Designing a minibinder for a DUF2240 family protein

The surface our binder covers, on a DUF2240 family protein from Methanocorpusculum parvum, is a patch of helices and loops where nonpolar side chains lie among charged ones. The 65-residue binder meets it with its first two helices and the loop between them. Every structure and binding outcome here is computed, and none is measured.

Target sequence: MSEREIAVCAPFRHRNAGQLRQVDLIFYYTQDKKWMSLDKAKKLIAVAEKTGLIKKEASGDYSLREDLREQKIPLGFRPTDEIFVIDESETLDILEKLLDEIADASKIGKKELAGEMERIRKQFDNLISPEAAVILLAKKYHAPYDNYKADLIKRIGE

Starting binder: PIDRFFAALDRLLELLRAPGESPAARRFLMGLMAGGFLKEVRAMSPEEQREYRRRLRERAEEIDR

In silico complex, binder last:
């Protein structure tokens, strides 16, 4: 269980609720616990949404990912700034989503597609990025990738 | 290392010259590949960085033709 997961689930556990308004989350982080500033609380909410820990519902409220609802909060827990850092393992979601699209279009399993992606990269002496390699696969199998372009650019720029 | 990178980029751009491929796709994938190489470029000398940018601009102009 990461520090981010603990920090994100804490307000939902405190209120014993599956959904909370943004203001409820901000109040918990800034006033109830005084863990962080207003700006950092907003940043944590954005990171939590981007990494799939919470989801914004049509009502505007945020729902907690179901497997986090039973998480216990360690006594004396206080998050560090590491909770704001999104690492490589978390950006693999965009590549996995695009691989899912390709698998659906091609009728080829993701394991075989990952192998083909590696062969493409070797053909370019591993100088082609994983982001570019997966686009080449999408083009080969006529899978749509336009919805992923912005996220792929952000992934490289990080 | 710059020569190896551009050899690979030129192979990529040649793959993307196939009938039905758009200049926009070539430009997009060139950008992704160039972005992925920036960390190595930033460790190079200023002369090498200028050469990298010059050669990259040349390919971008060729795509826009």
């Amino acid at each position: 269980m990461s520090e981010r997961e603990i920090a994100v689930c804490a307000p939902f556990r405190h209120r014993n609720a599956g959904q909370l308004r943004q203001v409820d989350l901000i109040f918990y982080y800034t006033q109830d616990k005084k863990w962080m500033s207003l700006d950092k609380a907003k940043k944590l909410i954005a990171v939590a949404e981007k990494t799939g820990l919470i989801k914004k519902e049509a009502s505007g409220d945020y729902s907690l990912r179901e497997d986090l609802r039973e998480q216990k909060i360690p006594l004396g827990f206080r998050p560090t700034d590491e909770i704001f850092v999104i690492d490589e393992s978390e950006t693999l979601d965009i590549l996995e989503k695009l691989l899912d699209e390709i698998a659906d279009a091609s009728k080829i399993g993701k394991k075989e597609l990952a192998g083909e992606m590696e062969r493409i990269r070797k053909q370019f002496d591993n100088l082609i990025s994983p982001e570019a390699a997966v686009i080449l696969l999408a083009k080969k199998y006529h899978a749509p990738y336009d919805n992923y372009k912005a996220d792929l650019i952000k992934r490289i720029g990080e | 290392p710059i020569d190896r990178f551009f050899a690979a980029l030129d192979r990529l751009l040649e793959l993307l010259r196939a009938p039905g491929e758009s200049p926009a796709a070539r430009r997009f994938l060139m950008g992704l590949m160039a972005g992925g190489f920036l960390k190595e470029v930033r460790a190079m000398s200023p002369e090498e960085q200028r050469e990298y940018r010059r050669r990259l601009r040349e390919r971008a102009e060729e795509i826009d033709r």

Each mutant is made from, and compared with, the best design so far, called the incumbent. Replacements are always in the binder.

1. Q: Binder L12, in helix 1, rests against target F124 and L136. If the binder carried L12N, would its predicted binding get stronger? A: No, it would weaken, and no reliable bound structure emerges. Asparagine is about as long as leucine but polar, so it probably pays to shed water without finding hydrogen-bond partners between these nonpolar side chains.

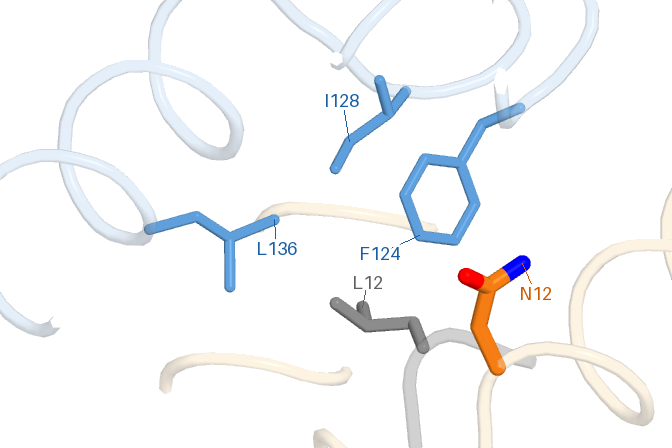
L12N, with the mutant overlaid on the earlier pose near target F124, I128 and L136; close-ups show old side chains in gray, new ones in orange and target residues in blue. Dashes in these pictures mark polar contacts in a single prediction; the text goes by what most predictions agree on, which may be fewer bonds.

2. Q: Binder A25, in helix 2, only grazes target K139 and Y145. Would ordering A25E give us a better binder? A: Yes, a far better one by prediction, and it becomes the incumbent. The glutamate lies against target Y145, hydrogen-bonds to it and forms a salt bridge with K149. These gains apparently outweigh the like charge of nearby target D146. A longer side chain reaches polar partners that alanine cannot use.

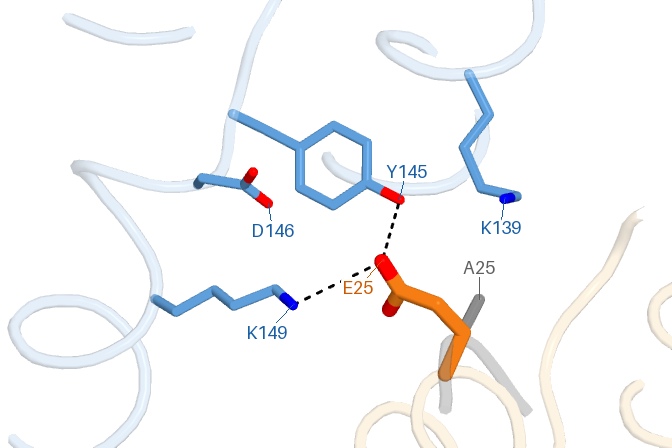
A25E with target K139, Y145, D146 and K149.

3. Q: Binder E25 engages target Y145 and K149, while M33, further along helix 2, contacts L127 and I128. If we make E25R and M33Y, do we lose affinity? A: Yes, predicted affinity falls steeply, leaving no trustworthy pose. Arginine would bring positive charge toward the target's lysines, and a rigid tyrosine ring may not fit where flexible methionine does. Either could be responsible.

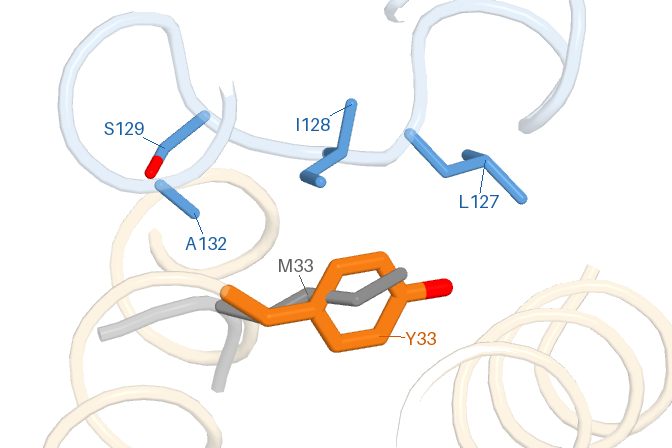
M33Y with target L127, I128, S129 and A132.

4. Q: Binder L15, in helix 1, leans on target F124, and L29, in helix 2, on A132 and I135. What are L15Q and L29V likely to do to binding? A: Enhance it, the prediction says, and both pass into the new incumbent. Q15 hydrogen-bonds to target Q123, V29 just brushes A132, I135 and K139, and binder L16 settles against K139. The new polar contact may help, or the smaller valine may let the helices seat better; we cannot divide the credit.

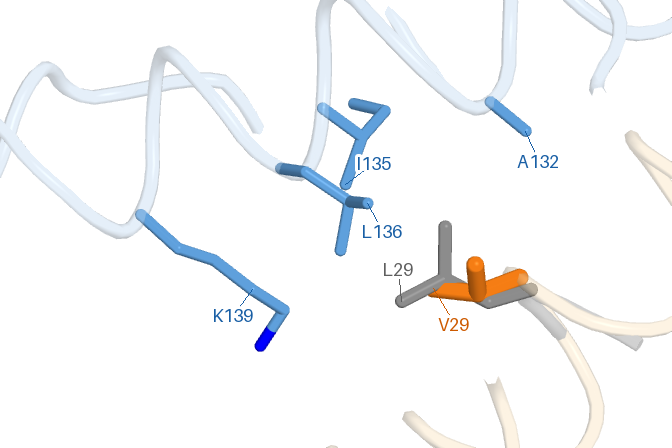
L29V with target A132, I135, L136 and K139.

5. Q: In helix 2, binder G36 lies just within reach of target S129 and I156, and K39 skims E158. What is the call on G36L with K39N: keep, cut, or indifferent? A: Cut; modelled binding worsens sharply, with no dependable pose. Glycine may be what lets the helix approach so closely, leaving no room for leucine. Removing a positive charge near target E158 could also contribute.

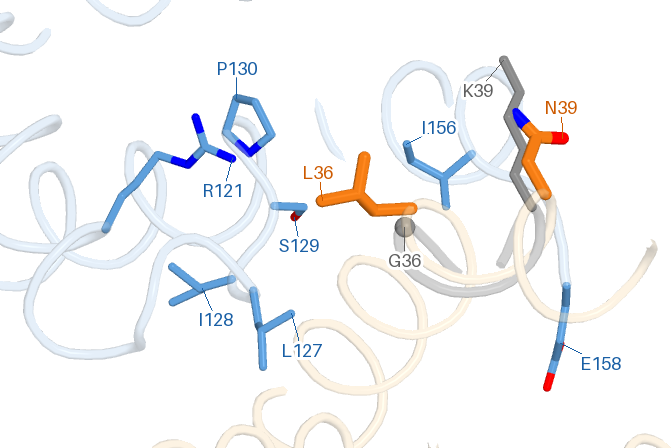
G36L and K39N with target residues including S129, I156 and E158.

6. Q: In helix 1, binder A8 touches target L127, and L12 sits against F124 and L136. If the binder carried A8P and I in place of L12 (L12I), would binding get stronger? A: No, it is predicted to weaken greatly. P8 and I12 keep the old neighbours and add target F124 and I128 respectively, and binder L32 trades I156 for I135. But binder R11 loses its salt bridge to D125, and Q15 its hydrogen bond to Q123. Proline disrupts helical hydrogen bonding and isoleucine branches next to the backbone, so either may shift the helix.

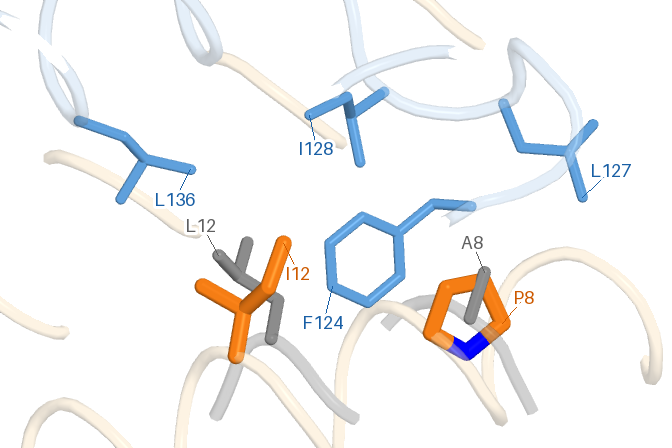
A8P and L12I with target F124, L127, I128 and L136.

7. Q: Binder R11, in helix 1, lies on target F124 and pairs with D125. Binder L32, in helix 2, nestles among E131, A132, L152, I153 and I156, with a backbone hydrogen bond to S129. Would ordering R11M with L32I give us a better binder? A: No, the computed result is far worse. M11 keeps F124 but cannot form a salt bridge. I32 keeps its neighbours and adds I135, yet loses the S129 bond. The links from binder Q15 to target Q123 and from M33 to L127 also go. Similar packing seems unable to make up for these losses.

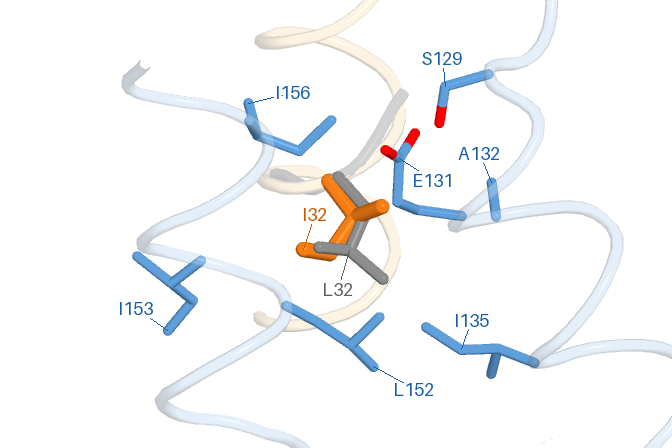
L32I with target S129, E131, A132, I135, L152, I153 and I156.

8. Q: Binder V29 lightly touches target A132, I135 and K139, and L32 occupies the site between A132 and I153. If we make V29F and L32I, do we lose affinity? A: Yes, predicted affinity drops heavily, and the binder finds no convincing placement. Phenylalanine may be too bulky at position 29. However, L32I appears in the previous mutant too, so we cannot blame the ring alone.

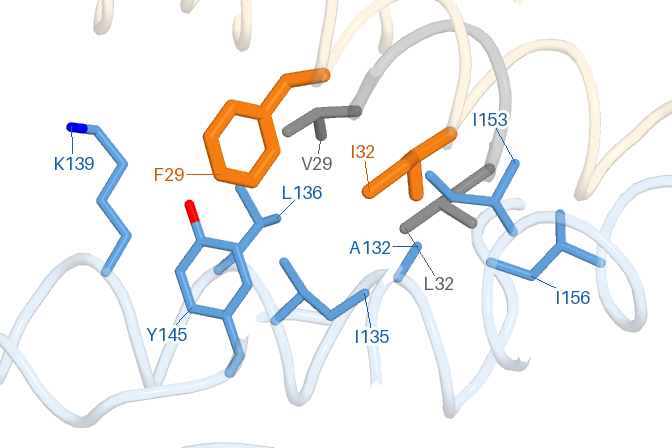
V29F and L32I with target residues including A132, I135, K139 and I153.

9. Q: Binder L12 contacts target F124 and L136, while L32 reaches L152, I153 and I156. What are L12V and L32T likely to do to binding? A: Diminish it severely, by prediction, with no credible complex. Both replacements are shorter and branch near the backbone, and threonine adds a hydroxyl. They probably leave hydrophobic sites underfilled on both helices at once.

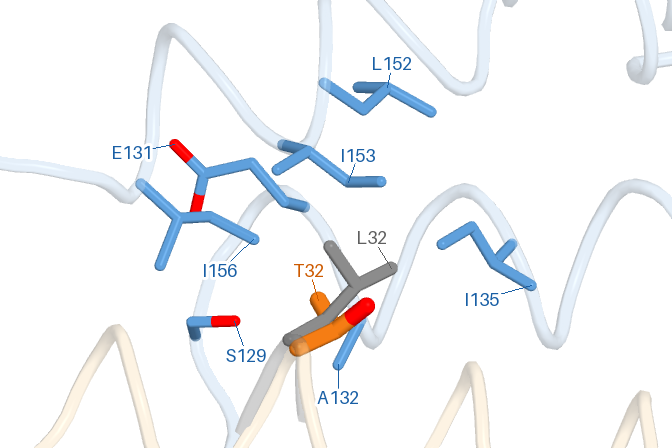
L32T with target S129, E131, A132, I135, L152, I153 and I156.

10. Q: Binder R11 meets target F124 and D125, and L32 holds its site beside S129 and I153. For R11K with L32M, do we keep, cut, or stay indifferent? A: Cut; expected binding worsens. M32 reproduces leucine's contacts, including the backbone bond. K11 stays on F124 but exchanges the D125 salt bridge for a hydrogen bond to the backbone of target Q123. That exchange may be the cost, or methionine may pay for its greater flexibility.

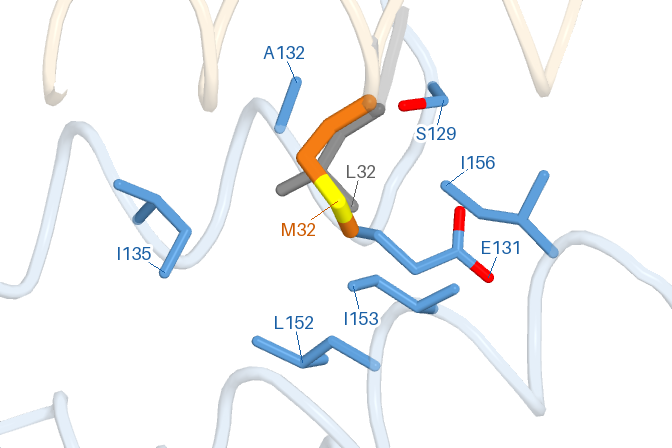
L32M with target S129, E131, A132, I135, L152, I153 and I156.

11. Q: Neither binder P1, at the chain's start, nor R26, in helix 2, has a steady target contact. If the binder carried P1M and R26M, would binding get stronger? A: Yes, it is predicted to, and this pair joins the incumbent. Neither methionine makes lasting contact, although binder A8 now reaches target F124. The contacts do not really explain the gain, which may be indirect.

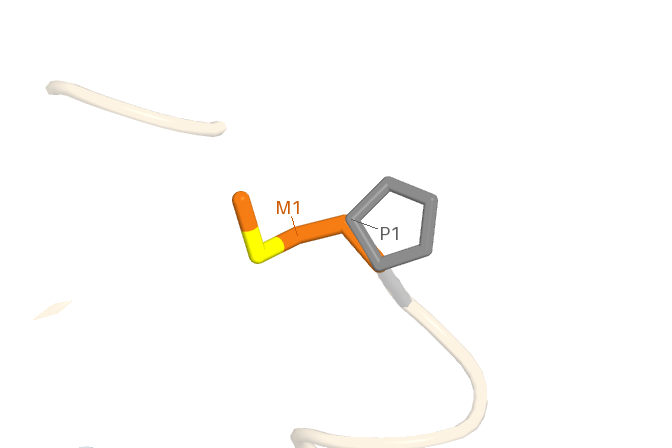
P1M with the two designs overlaid and no target residue near enough to draw.

12. Q: Binder R17, in helix 1, and A43, in helix 2, make no sustained contact with the target. Would ordering R17A with A43R give us a better binder? A: No, an equivalent one by prediction, so the incumbent stays. The new residues are also clear of the interface. Both amino acids suit helices, and the net charge is unchanged.

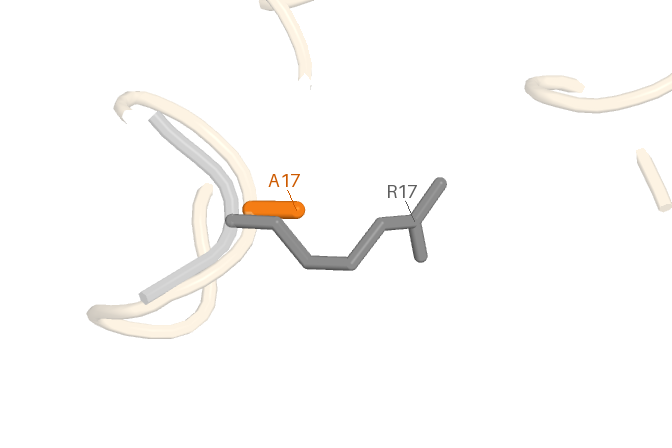
R17A, with no target residue close enough to show.

13. Q: Binder L32 contacts target S129, E131, A132, L152 and I153, and its neighbour M33 covers L127 and I128. If we make L32T and M33I, do we lose affinity? A: Yes, modelled affinity falls a long way, and no pose can be trusted. Adjacent side chains that branch near the backbone may strain the helix while shortening its reach into the target. Their separate effects are unknown.

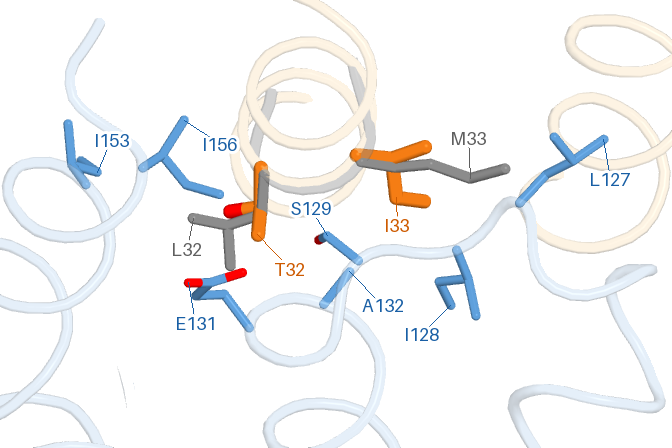
L32T and M33I, with the mutant overlaid on the earlier pose near target L127, I128, S129, A132 and I153.

14. Q: Binder E14, in helix 1, and E62, in helix 3, have no stable target partners. What are E14A and E62A likely to do to binding? A: Likely nothing, according to the prediction. The alanines make no steady contact either, so these charges appear dispensable for the interface.

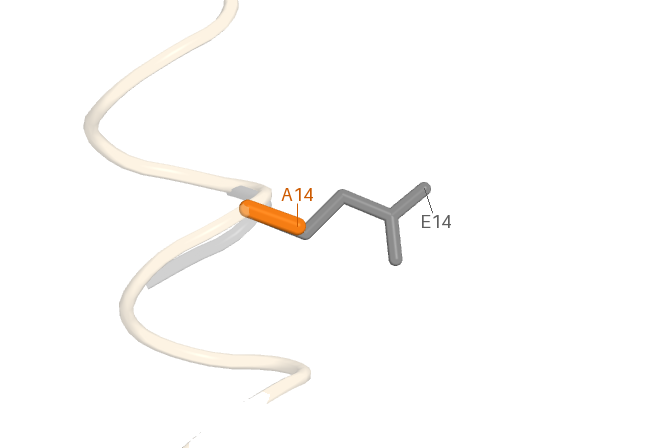
E14A, with no target residue in drawing range.

15. Q: Binder R17, in helix 1, and L38, in helix 2, both lack consistent target contacts. What is the call on R17A with L38Q? A: Indifferent; computed binding is flat. Neither new side chain engages the target. Unlike the leucine at position 12, this one can apparently turn polar without cost, presumably because it covers no target surface.

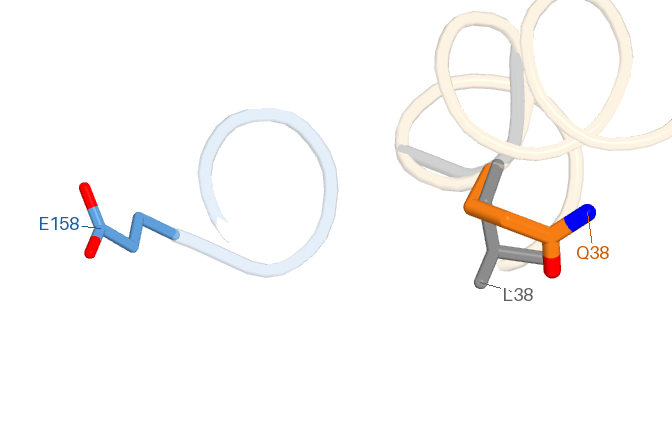
L38Q with target E158.

16. Q: Binder Q15 hydrogen-bonds to target Q123, while K39 now has no steady partner. If the binder carried Q15T and K39F, would binding get stronger? A: No, the prediction is that it would weaken. T15 loses the bond and merely brushes target F124, and F39 finds no lasting contact. Threonine may be too short or less suited to the helix, though an unpartnered aromatic ring could also be a liability.

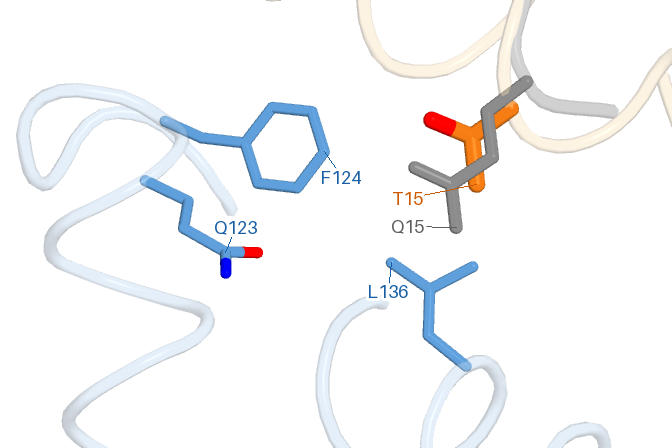
Q15T with target Q123, F124 and L136.

17. Q: Binder Q15 bonds to target Q123, and E21, in the loop, forms a salt bridge with K139. Would ordering Q15K with E21W give us a better binder? A: No, one predicted to be equivalent, and the incumbent remains. K15 only skims Q123 and F124, while W21 spreads over I135, L136 and K139. Binder G20 gains a backbone hydrogen bond to K139, L12 reaches I128, and F28 reaches Y145. Binder L16 leaves K139, and E25 no longer lies against Y145 or near D146. New packing may offset the lost polar links, so neither link looks indispensable.

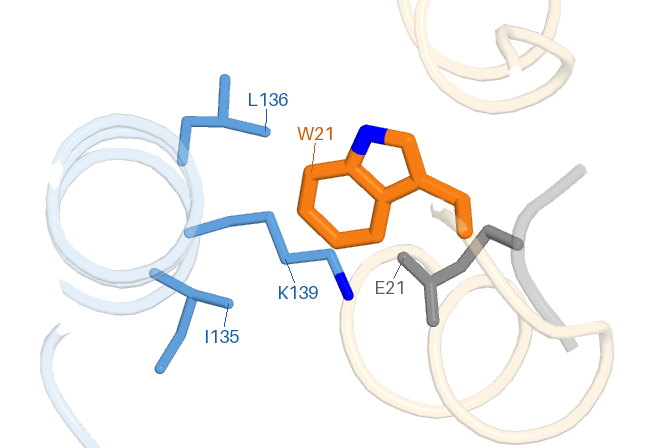
E21W with target I135, L136 and K139.

18. Q: Binder I2, at the start of helix 1, has no regular target contact. If we make I2L, do we lose affinity? A: No, predicted affinity is kept, though without a gain to carry forward. L2 also stays off the target. Binder A8 loses its contact with target F124, which suggests that contact matters little.

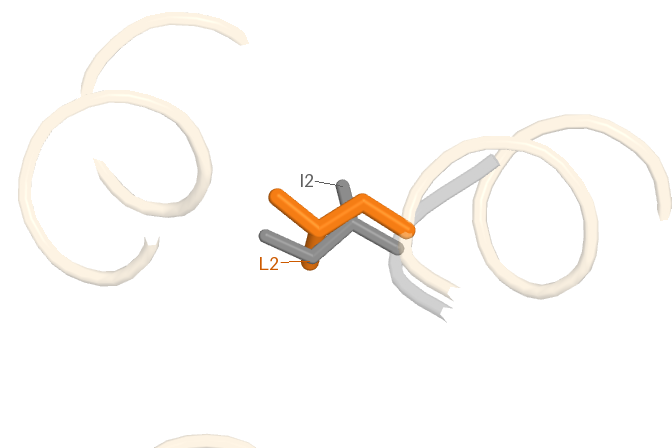
I2L, with no target residue near enough to appear.

19. Q: Binder R4, in helix 1, grazes target D125 and L127, and R42, in helix 2, has no steady contact. What are R4K and R42Q likely to do to binding? A: Likely nothing; the computed result is about the same. K4 just touches L127, Q42 stays clear, and binder R11 adds a hydrogen bond to the backbone of target Q123. These changes are probably too peripheral to matter.

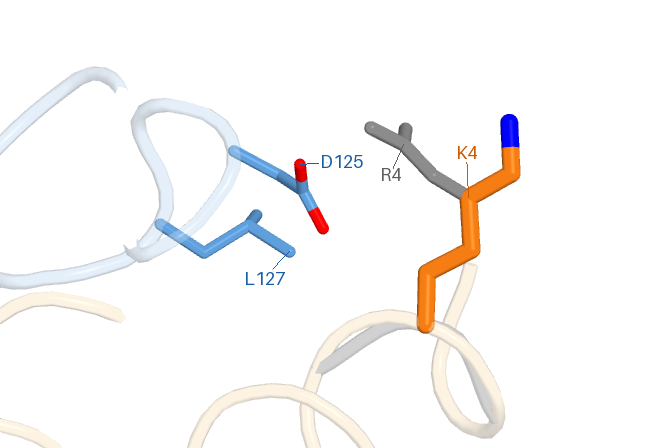
R4K with target D125 and L127.

The best design overall is mutant 11, carrying P1M, L15Q, A25E, R26M and L29V. Its interface is modelled with confidence, and it is predicted to bind far better than the start.

Final binder: MIDRFFAALDRLLEQLRAPGESPAEMRFVMGLMAGGFLKEVRAMSPEEQREYRRRLRERAEEIDR

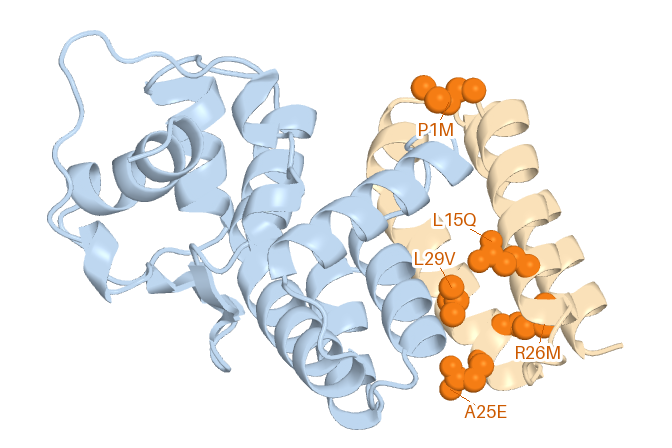
The final complex, with the target pale blue, the binder pale orange and side chains that differ from the start as orange spheres.

So what does this target want? The predictions favor a hydrophobic centre, with binder A8 and L12 against target F124, L127 and L136, F28 against I135 and I153, L32 between A132 and I153, and M33 over L127 and I128. Every mutant that changes position 12, 32 or 33 fares worse, although only L12N is tested alone.

Around that centre they favor long polar side chains. The clearest case is binder E25, which in the final model hydrogen-bonds to target Y145 and forms salt bridges with both K139 and K149. With less certainty, they favor arginine at binder position 11 for target D125, glutamine at 15 for Q123, and small residues at 29 and 36. Position 21 accepts glutamate or, alongside Q15K, tryptophan.

The predictions argue against polar or shortened side chains in the hydrophobic centre. From paired replacements, they also caution against proline at binder position 8, positive charge at 25, and added bulk at 29, 33 or 36.